# Nanobody interactions with a Hyphomicrobiales response regulator

Target, a response regulator from Hyphomicrobiales (possibly one domain of it): MKRILVVEDEPLIAMEVESILEDGGHVVVGVARDADAAFAMAEREKPDAATMDIDLARKTSGLDAAERLYRRLGVRSVFVSSRIDARVIAAAADFEPLGFVSKPPWKTELLAALRKLE

Starting binder, a 122-residue nanobody: QVQLQESGGGLVQAGGSLRLSCAASGSISSTPIYGWYRQAPGKEREFVATISLKGKTGYADSVKGRFTISRDNAKNTVYLQMNSLKPEDTAVYYCAVLVRLNRGSPEPAGYWGQGTQVTVSS

Structure prediction before any mutation:
């Protein structure tokens, strides 16, 4: 059992990610819709990891949010993206990613990425 | 495939209530997530409410406390009870569902209904 922060601005996708994590025996400590909310929640809740939507809306980058979580709080992320390519993987490499999964995520892929915390 | 049909829209006075229904038919997988969205003329479609298979709900701030989403799994139907309606709630309301059709599918599928008009007069 791990404590997970979900960072996703699309409500139906956030709900599905929560359901996957809870069915996998994890606890969702919060759902954040932007980088600032993600950081504030992570600072307060001290999650074991985050699921991170790279495609956060408007002014917010999921890569920037994940960097802050990693560098400031030591929180690693499983990245969720509609577009997973070499540039995205390379940009996230310095943040010790737990994995990259498609959006919306498959249950087995998401849970397998989180097993790296063991 | 999944088809969604909304009903229950109409004209109502401010302060009134309406109940929207969305009937889903076709190949519904084991874990659908339902939602309601709305689109007013000249505006982008915005989120209203969502409900999981287990009944966990979420609401937009603008409707919290006034709208209630619920579901009847036996009928594959989701509802939106709208109370204390305001002219600002005037929009076409769309039902949406996010499903996984089978284990081998490369991507999950999202489906939308045709929409039902809600008009709130002052």
């Amino acid at each position: 059992m791990k404590r997970i922060l979900v960072v996703e601005d699309e409500p139906l996708i956030a709900m599905e990610v929560e359901s996957i994590l809870e069915d996998g025996g994890h606890v969702v400590v919060g759902v954040a819709r932007d980088a600032d909310a993600a950081f504030a929640m992570a600072e307060r809740e001290k999650p074991d990891a985050a699921t991170m939507d790279i495609d956060l809306a408007r002014k917010t980058s999921g890569l920037d949010a994940a960097e802050r979580l990693y560098r400031r709080l030591g929180v690693r992320s499983v990245f969720v993206s509609s577009r997973i390519d070499a540039r995205v993987i390379a940009a996230a490499a310095d943040f010790e990613p737990l994995g990259f999964v498609s959006k919306p995520p498959w249950k087995t892929e998401l849970l397998a990425a989180l097993r790296k915390l063991e | 495939q999944v088809q969604l049909q909304e009903s229950g829209g109409g004209l109502v006075q401010a302060g009134g209530s309406l109940r929207l229904s969305c009937a889903a038919s076709g190949s519904i997988s084991s874990t659908p997530i339902y939602g309601w969205y709305r689109q007013a003329p000249g505006k982008e479609r915005e989120f209203v409410a969502t409900i999981s298979l287990k009944g966990k709900t979420g609401y937009a701030d603008s409707v919290k406390g006034r709208f209630t989403i619920s579901r009847d799994n036996a009928k594959n139907t989701v509802y939106l009870q709208m109370n204390s309606l305001k002219p600002e709630d005037t929009a076409v309301y769309y039902c949406a569902v996010l499903v996984r059709l089978n284990r081998g599918s490369p991507e999950p599928a999202g489906y939308w209904g045709q929409g039902t008009q809600v008009t709130v007069s002052s």

Numbering is sequential along each chain and follows no antibody scheme. All structures and changes in binding were computed, and none was measured.

## The site

The site lay on a target helix bearing nonpolar P11, L12, I13 and M15 beside acidic E16, E18, E22 and D23, and on a neighbouring loop with P104, P105 and W106. In the starting model, binder I33, Y37, F47, S52 and L98 covered the helix's nonpolar patch, while K54, K56 and R100 paired with its acids. The binder's CDR3 also reached the loop.

## CDR2 and CDR3 across the helix and loop

Where L53R+S105M+E107G was made, predicted affinity climbed. In CDR2, L53 had lacked a stable contact, whereas R53 formed a salt bridge with target E16. CDR3 positions 105 and 107 gave up their faint contact with target W106. The pose shifted, bringing binder L101 against W106, while binder K56 lost target M15 and E22, and binder R100 lost its hydrogen bond to the target P105 backbone. The new charge pair may have helped, but no mutation was tested alone. This variant became the working design.

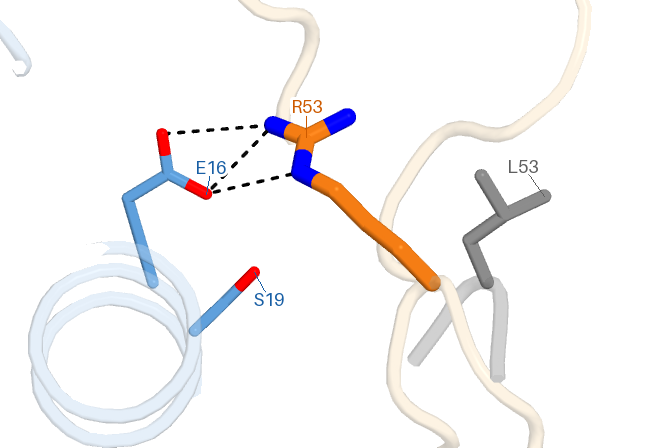
L53R beside target E16 and S19, with the old side chain gray, the new one orange and target residues blue. The close-ups each come from a single predicted structure, whose polar contacts are dashed; a bond that most other predictions lack is treated as absent in the text.

The modelled interface after I51L was less stable. Either side chain at this CDR2 position only grazed target M15. Elsewhere, binder L98 and P108 gained contact with target P104, and binder L101 left target W106. These changes did not clearly explain the loss, and I51 stayed.

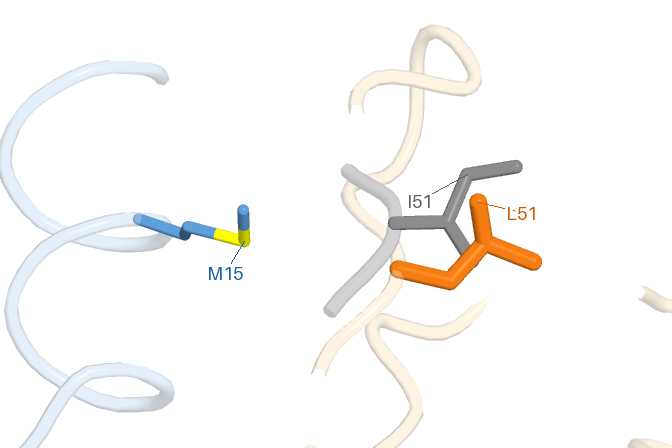
I51L beside target M15.

L98V impaired predicted binding. Like leucine, valine at this CDR3 position rested against target L12 and E16, and it added P104. Binder P108 settled on target P104, P105 and W106, while binder L101 lost W106. Despite the added contacts, the shorter side chain may have filled the space against the helix less well. L98 was retained.

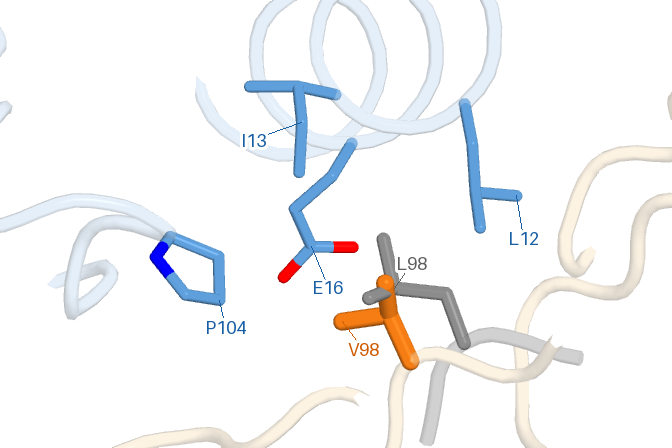
L98V among target L12, I13, E16 and P104.

The N102S variant's computed grip was no tighter or looser than the working design's. Both polar side chains merely brushed target W106, suggesting that this CDR3 position contributed little. The mutation was not carried forward.

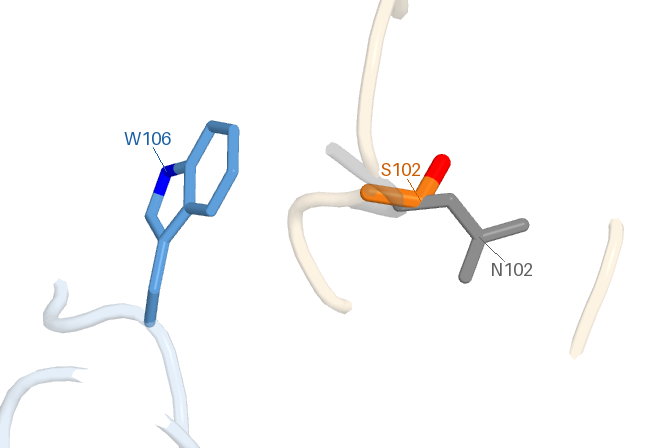
N102S beside target W106.

R100S weakened predicted binding. The CDR3 arginine had formed a salt bridge with target E16, and serine made no lasting contact. A short, neutral side chain presumably lacked the reach and charge to engage this acidic stretch, so R100 stayed.

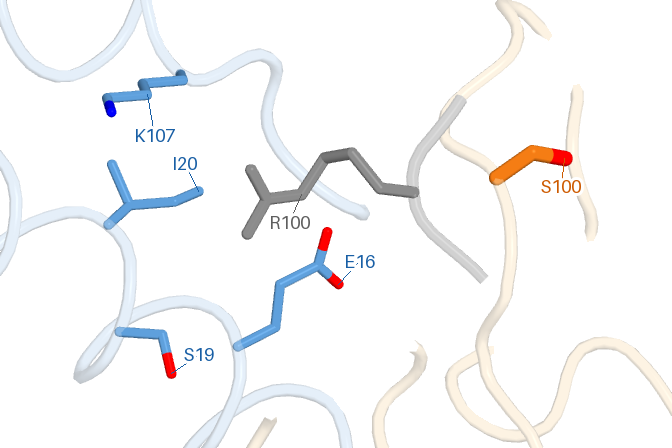
R100S with target E16, S19, I20 and K107.

Once G110I was in the sequence, computed affinity was higher. Glycine at this CDR3 position had made no consistent contact, whereas isoleucine lay against target L12 and I13. It probably buried more of the nonpolar patch. G110I joined the working design.

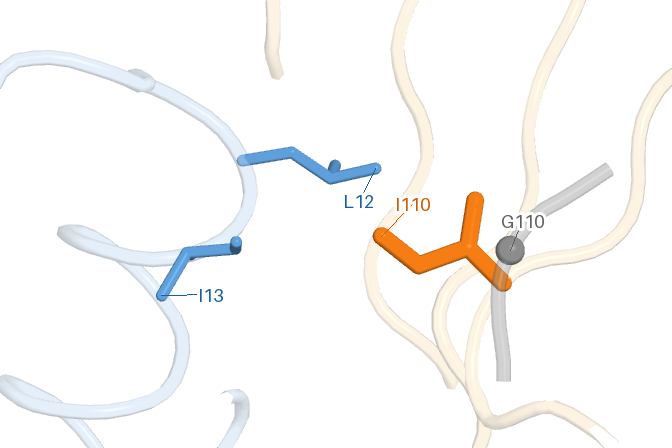
G110I beside target L12 and I13.

## CDR1 and CDR2 around target L12 and M15

With S52E, predicted affinity slipped. Both serine and glutamate at this CDR2 position sat against target M15. The mutation put a larger, charged group beside a nonpolar side chain on an already acidic helix, and either size or charge could have been the cost. S52 was kept.

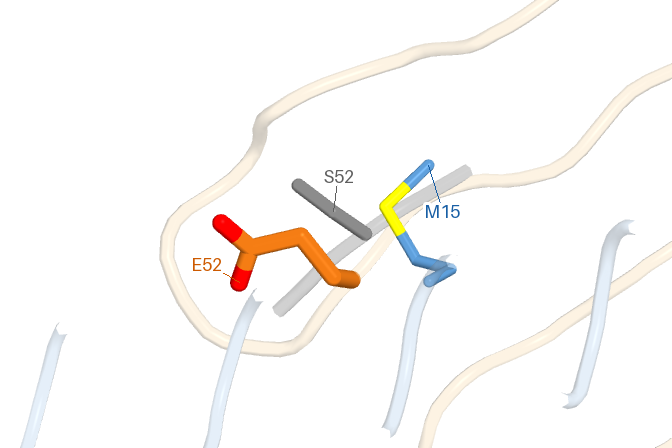
S52E beside target M15.

The interface after Y34M+G35I+R100K was predicted to be far less stable. Binder Y34 and G35, in CDR1, had only skimmed target L12. Binder R100 by now formed salt bridges with target E16 and D23 and a hydrogen bond with S19, although it lay near the like charge of target K107. The variant could not be placed reliably, so its contacts offered no explanation and no single mutation could be blamed. It was dropped.

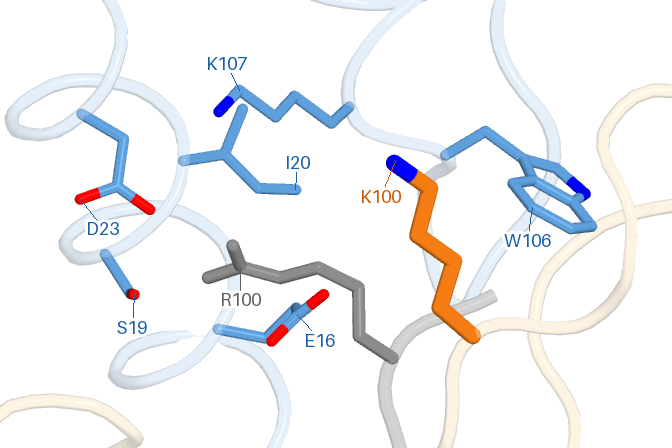
R100K with target E16, S19, I20, D23, W106 and K107.

I51L, tried again with I110 now present, hardly moved predicted binding. Position 51 still only grazed target M15, and binder R100 gained packing against target E16. Given its earlier loss, the effect of leucine seemed to depend on the surrounding sequence. It was not adopted.

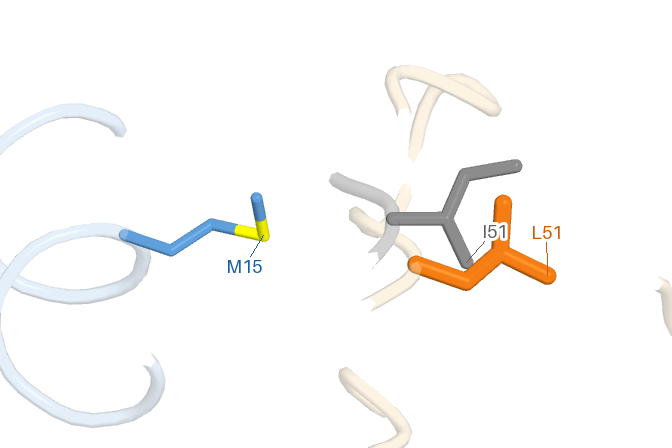
I51L next to target M15.

The S52L variant's modelled grip was looser than before. Serine had rested on target M15, but leucine only brushed M15 and S19, and the pose shifted. Binder I33 lost M15 as binder F47 gained it, binder K56 traded target E18 for E22, and binder R100 met target W106. As with glutamate, the larger side chain may have fitted poorly. S52 remained.

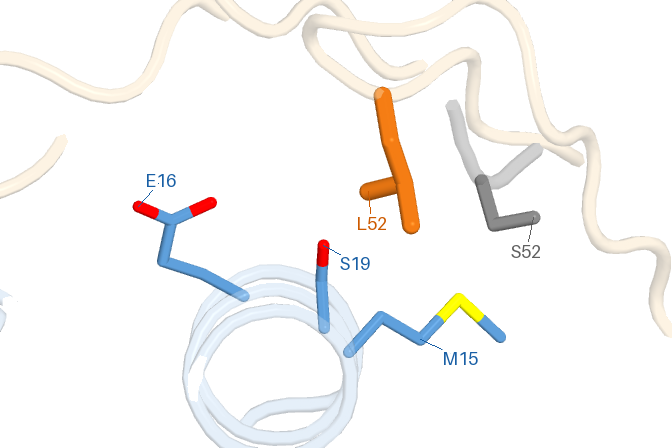
S52L with target M15, E16 and S19.

Y34D+G35R+S52F greatly weakened predicted binding. Binder Y34 and G35 had lain at the edge of target L12, with binder S52 against target M15, and the variant yielded no trustworthy pose. Charges beside the nonpolar patch, crowding at position 52 or a disturbed nanobody fold were all possible causes. None of the mutations was kept.

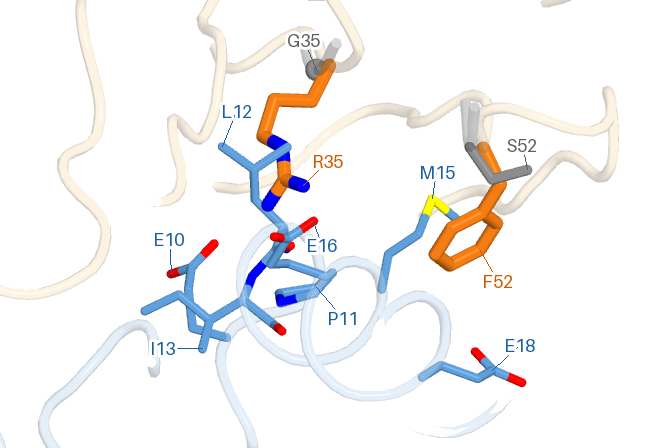
S52F and G35R, laid onto the earlier design's pose, with target E10, P11, L12, I13, M15, E16 and E18.

Once I33W was in the sequence, expected affinity was much lower. The CDR1 isoleucine had fitted against target L12, M15 and E16. Tryptophan kept M15 and E16, reached S19 and added a hydrogen bond to E16, but lost L12. The new contacts apparently could not replace a compact aliphatic fit on the nonpolar patch, and I33 stayed.

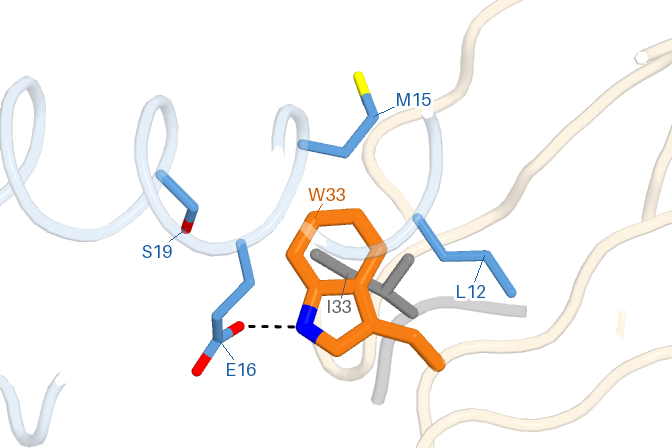
I33W among target L12, M15, E16 and S19.

## CDR3 beside the target loop

Where L98I was made, predicted affinity was preserved. Isoleucine kept leucine's contacts with target L12 and E16 and added I13 and P104, while binder I110 lost L12. Together with the valine result, this suggested that side-chain volume mattered more here than branching. The working design kept L98.

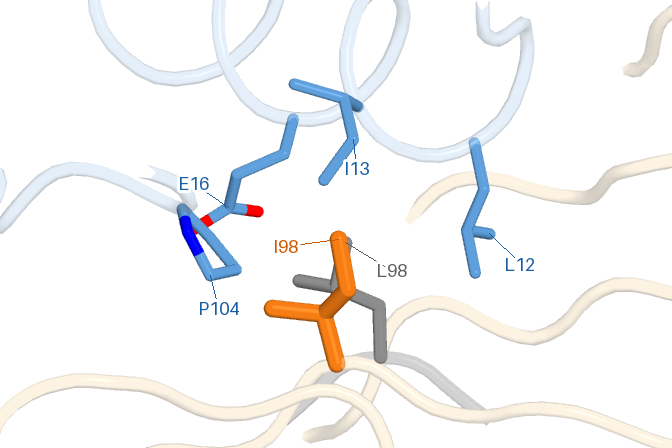
L98I among target L12, I13, E16 and P104.

The modelled interface after P106D was more stable. Binder P106 had no persistent contact in the working design, and aspartate only just reached target W106. Binder R100 gained packing against target E16. Direct contacts did little to explain the gain, although removing proline may have let CDR3 settle differently. P106D was carried forward.

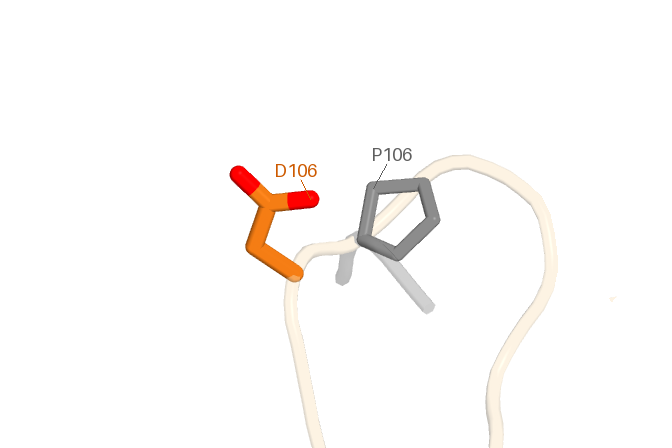
P106D, with the old binder laid onto the new pose and no target residue close enough to draw.

## In and around the helix's nonpolar patch

I51D impaired computed binding. Aspartate, like isoleucine, scarcely met target M15, and the loss came despite a new salt bridge between binder K54 and target D23. The contacts did not account for it. This position usually points into a nanobody's core, where a charge could unsettle CDR2. I51 was retained.

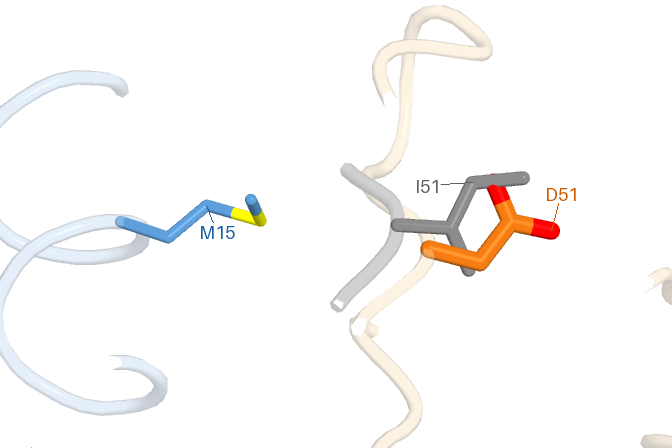
I51D beside target M15.

The T50I variant's predicted grip was about the same as before. Threonine and isoleucine at this CDR2 position both lay against target P11, L12 and M15. Their shared branched shape may have been enough, with no evident benefit from extra hydrophobicity. T50 stayed.

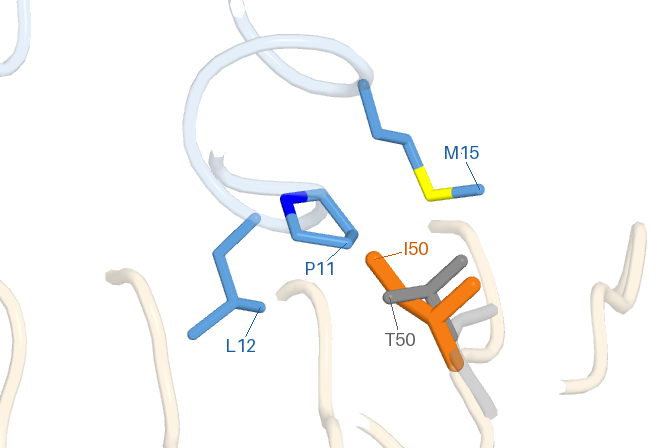
T50I with target P11, L12 and M15.

I33F+S52M+L98T sharply weakened predicted binding. Between them, the original residues had covered target L12, I13, M15, E16 and P104, and no dependable pose emerged for the variant. Enlarging positions 33 and 52 and shortening 98 echoed earlier losses, but the effects could not be separated. The variant was set aside.

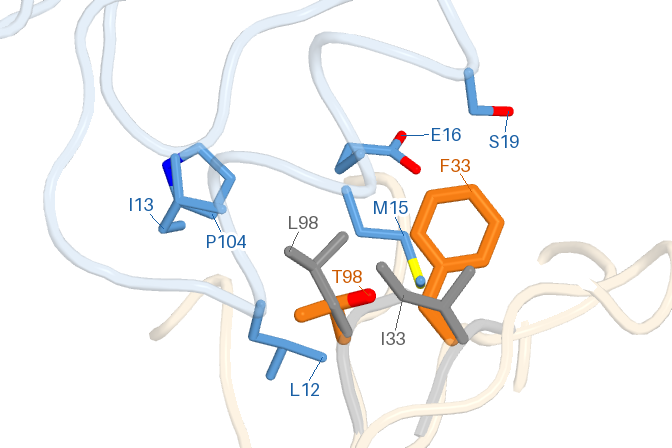
I33F and L98T, laid onto the earlier design's pose, with target L12, I13, M15, E16, S19 and P104.

## The whole interface

The best design carried L53R+S105M+P106D+E107G+G110I. It was predicted to bind far better than the starting nanobody, with moderate confidence in the modelled interface.

Final sequence: QVQLQESGGGLVQAGGSLRLSCAASGSISSTPIYGWYRQAPGKEREFVATISRKGKTGYADSVKGRFTISRDNAKNTVYLQMNSLKPEDTAVYYCAVLVRLNRGMDGPAIYWGQGTQVTVSS

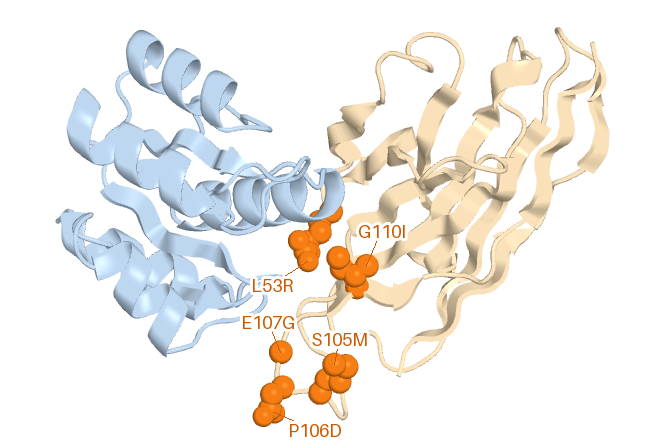
The final complex, with the target pale blue, the binder pale orange and side chains that differ from the start as orange spheres.

The predictions favored aliphatic cover over target L12, I13 and M15, supplied by binder I33, a leucine-sized residue at 98 and isoleucine at 110. Beside target M15 they favored a small serine at binder position 52 and accepted threonine or isoleucine at 50. Around this patch, the preferred design paired binder R53 with target E16, K56 with target E18, and R100 with target E16 and D23. Of those positive residues, only R100 was tested alone.

Binder P108 lay on the target loop, and framework Y37 and F47 met target E10 and P11 respectively, though none was varied. Aspartate was preferred to proline at binder position 106 despite little direct contact. The predictions argued against a bulky aromatic at 33, larger residues at 52, a shorter one at 98, an acid at 51 and loss of the long, charged side chain at 100. Mutating 34 and 35 also looked risky, although that was tried only alongside other mutations.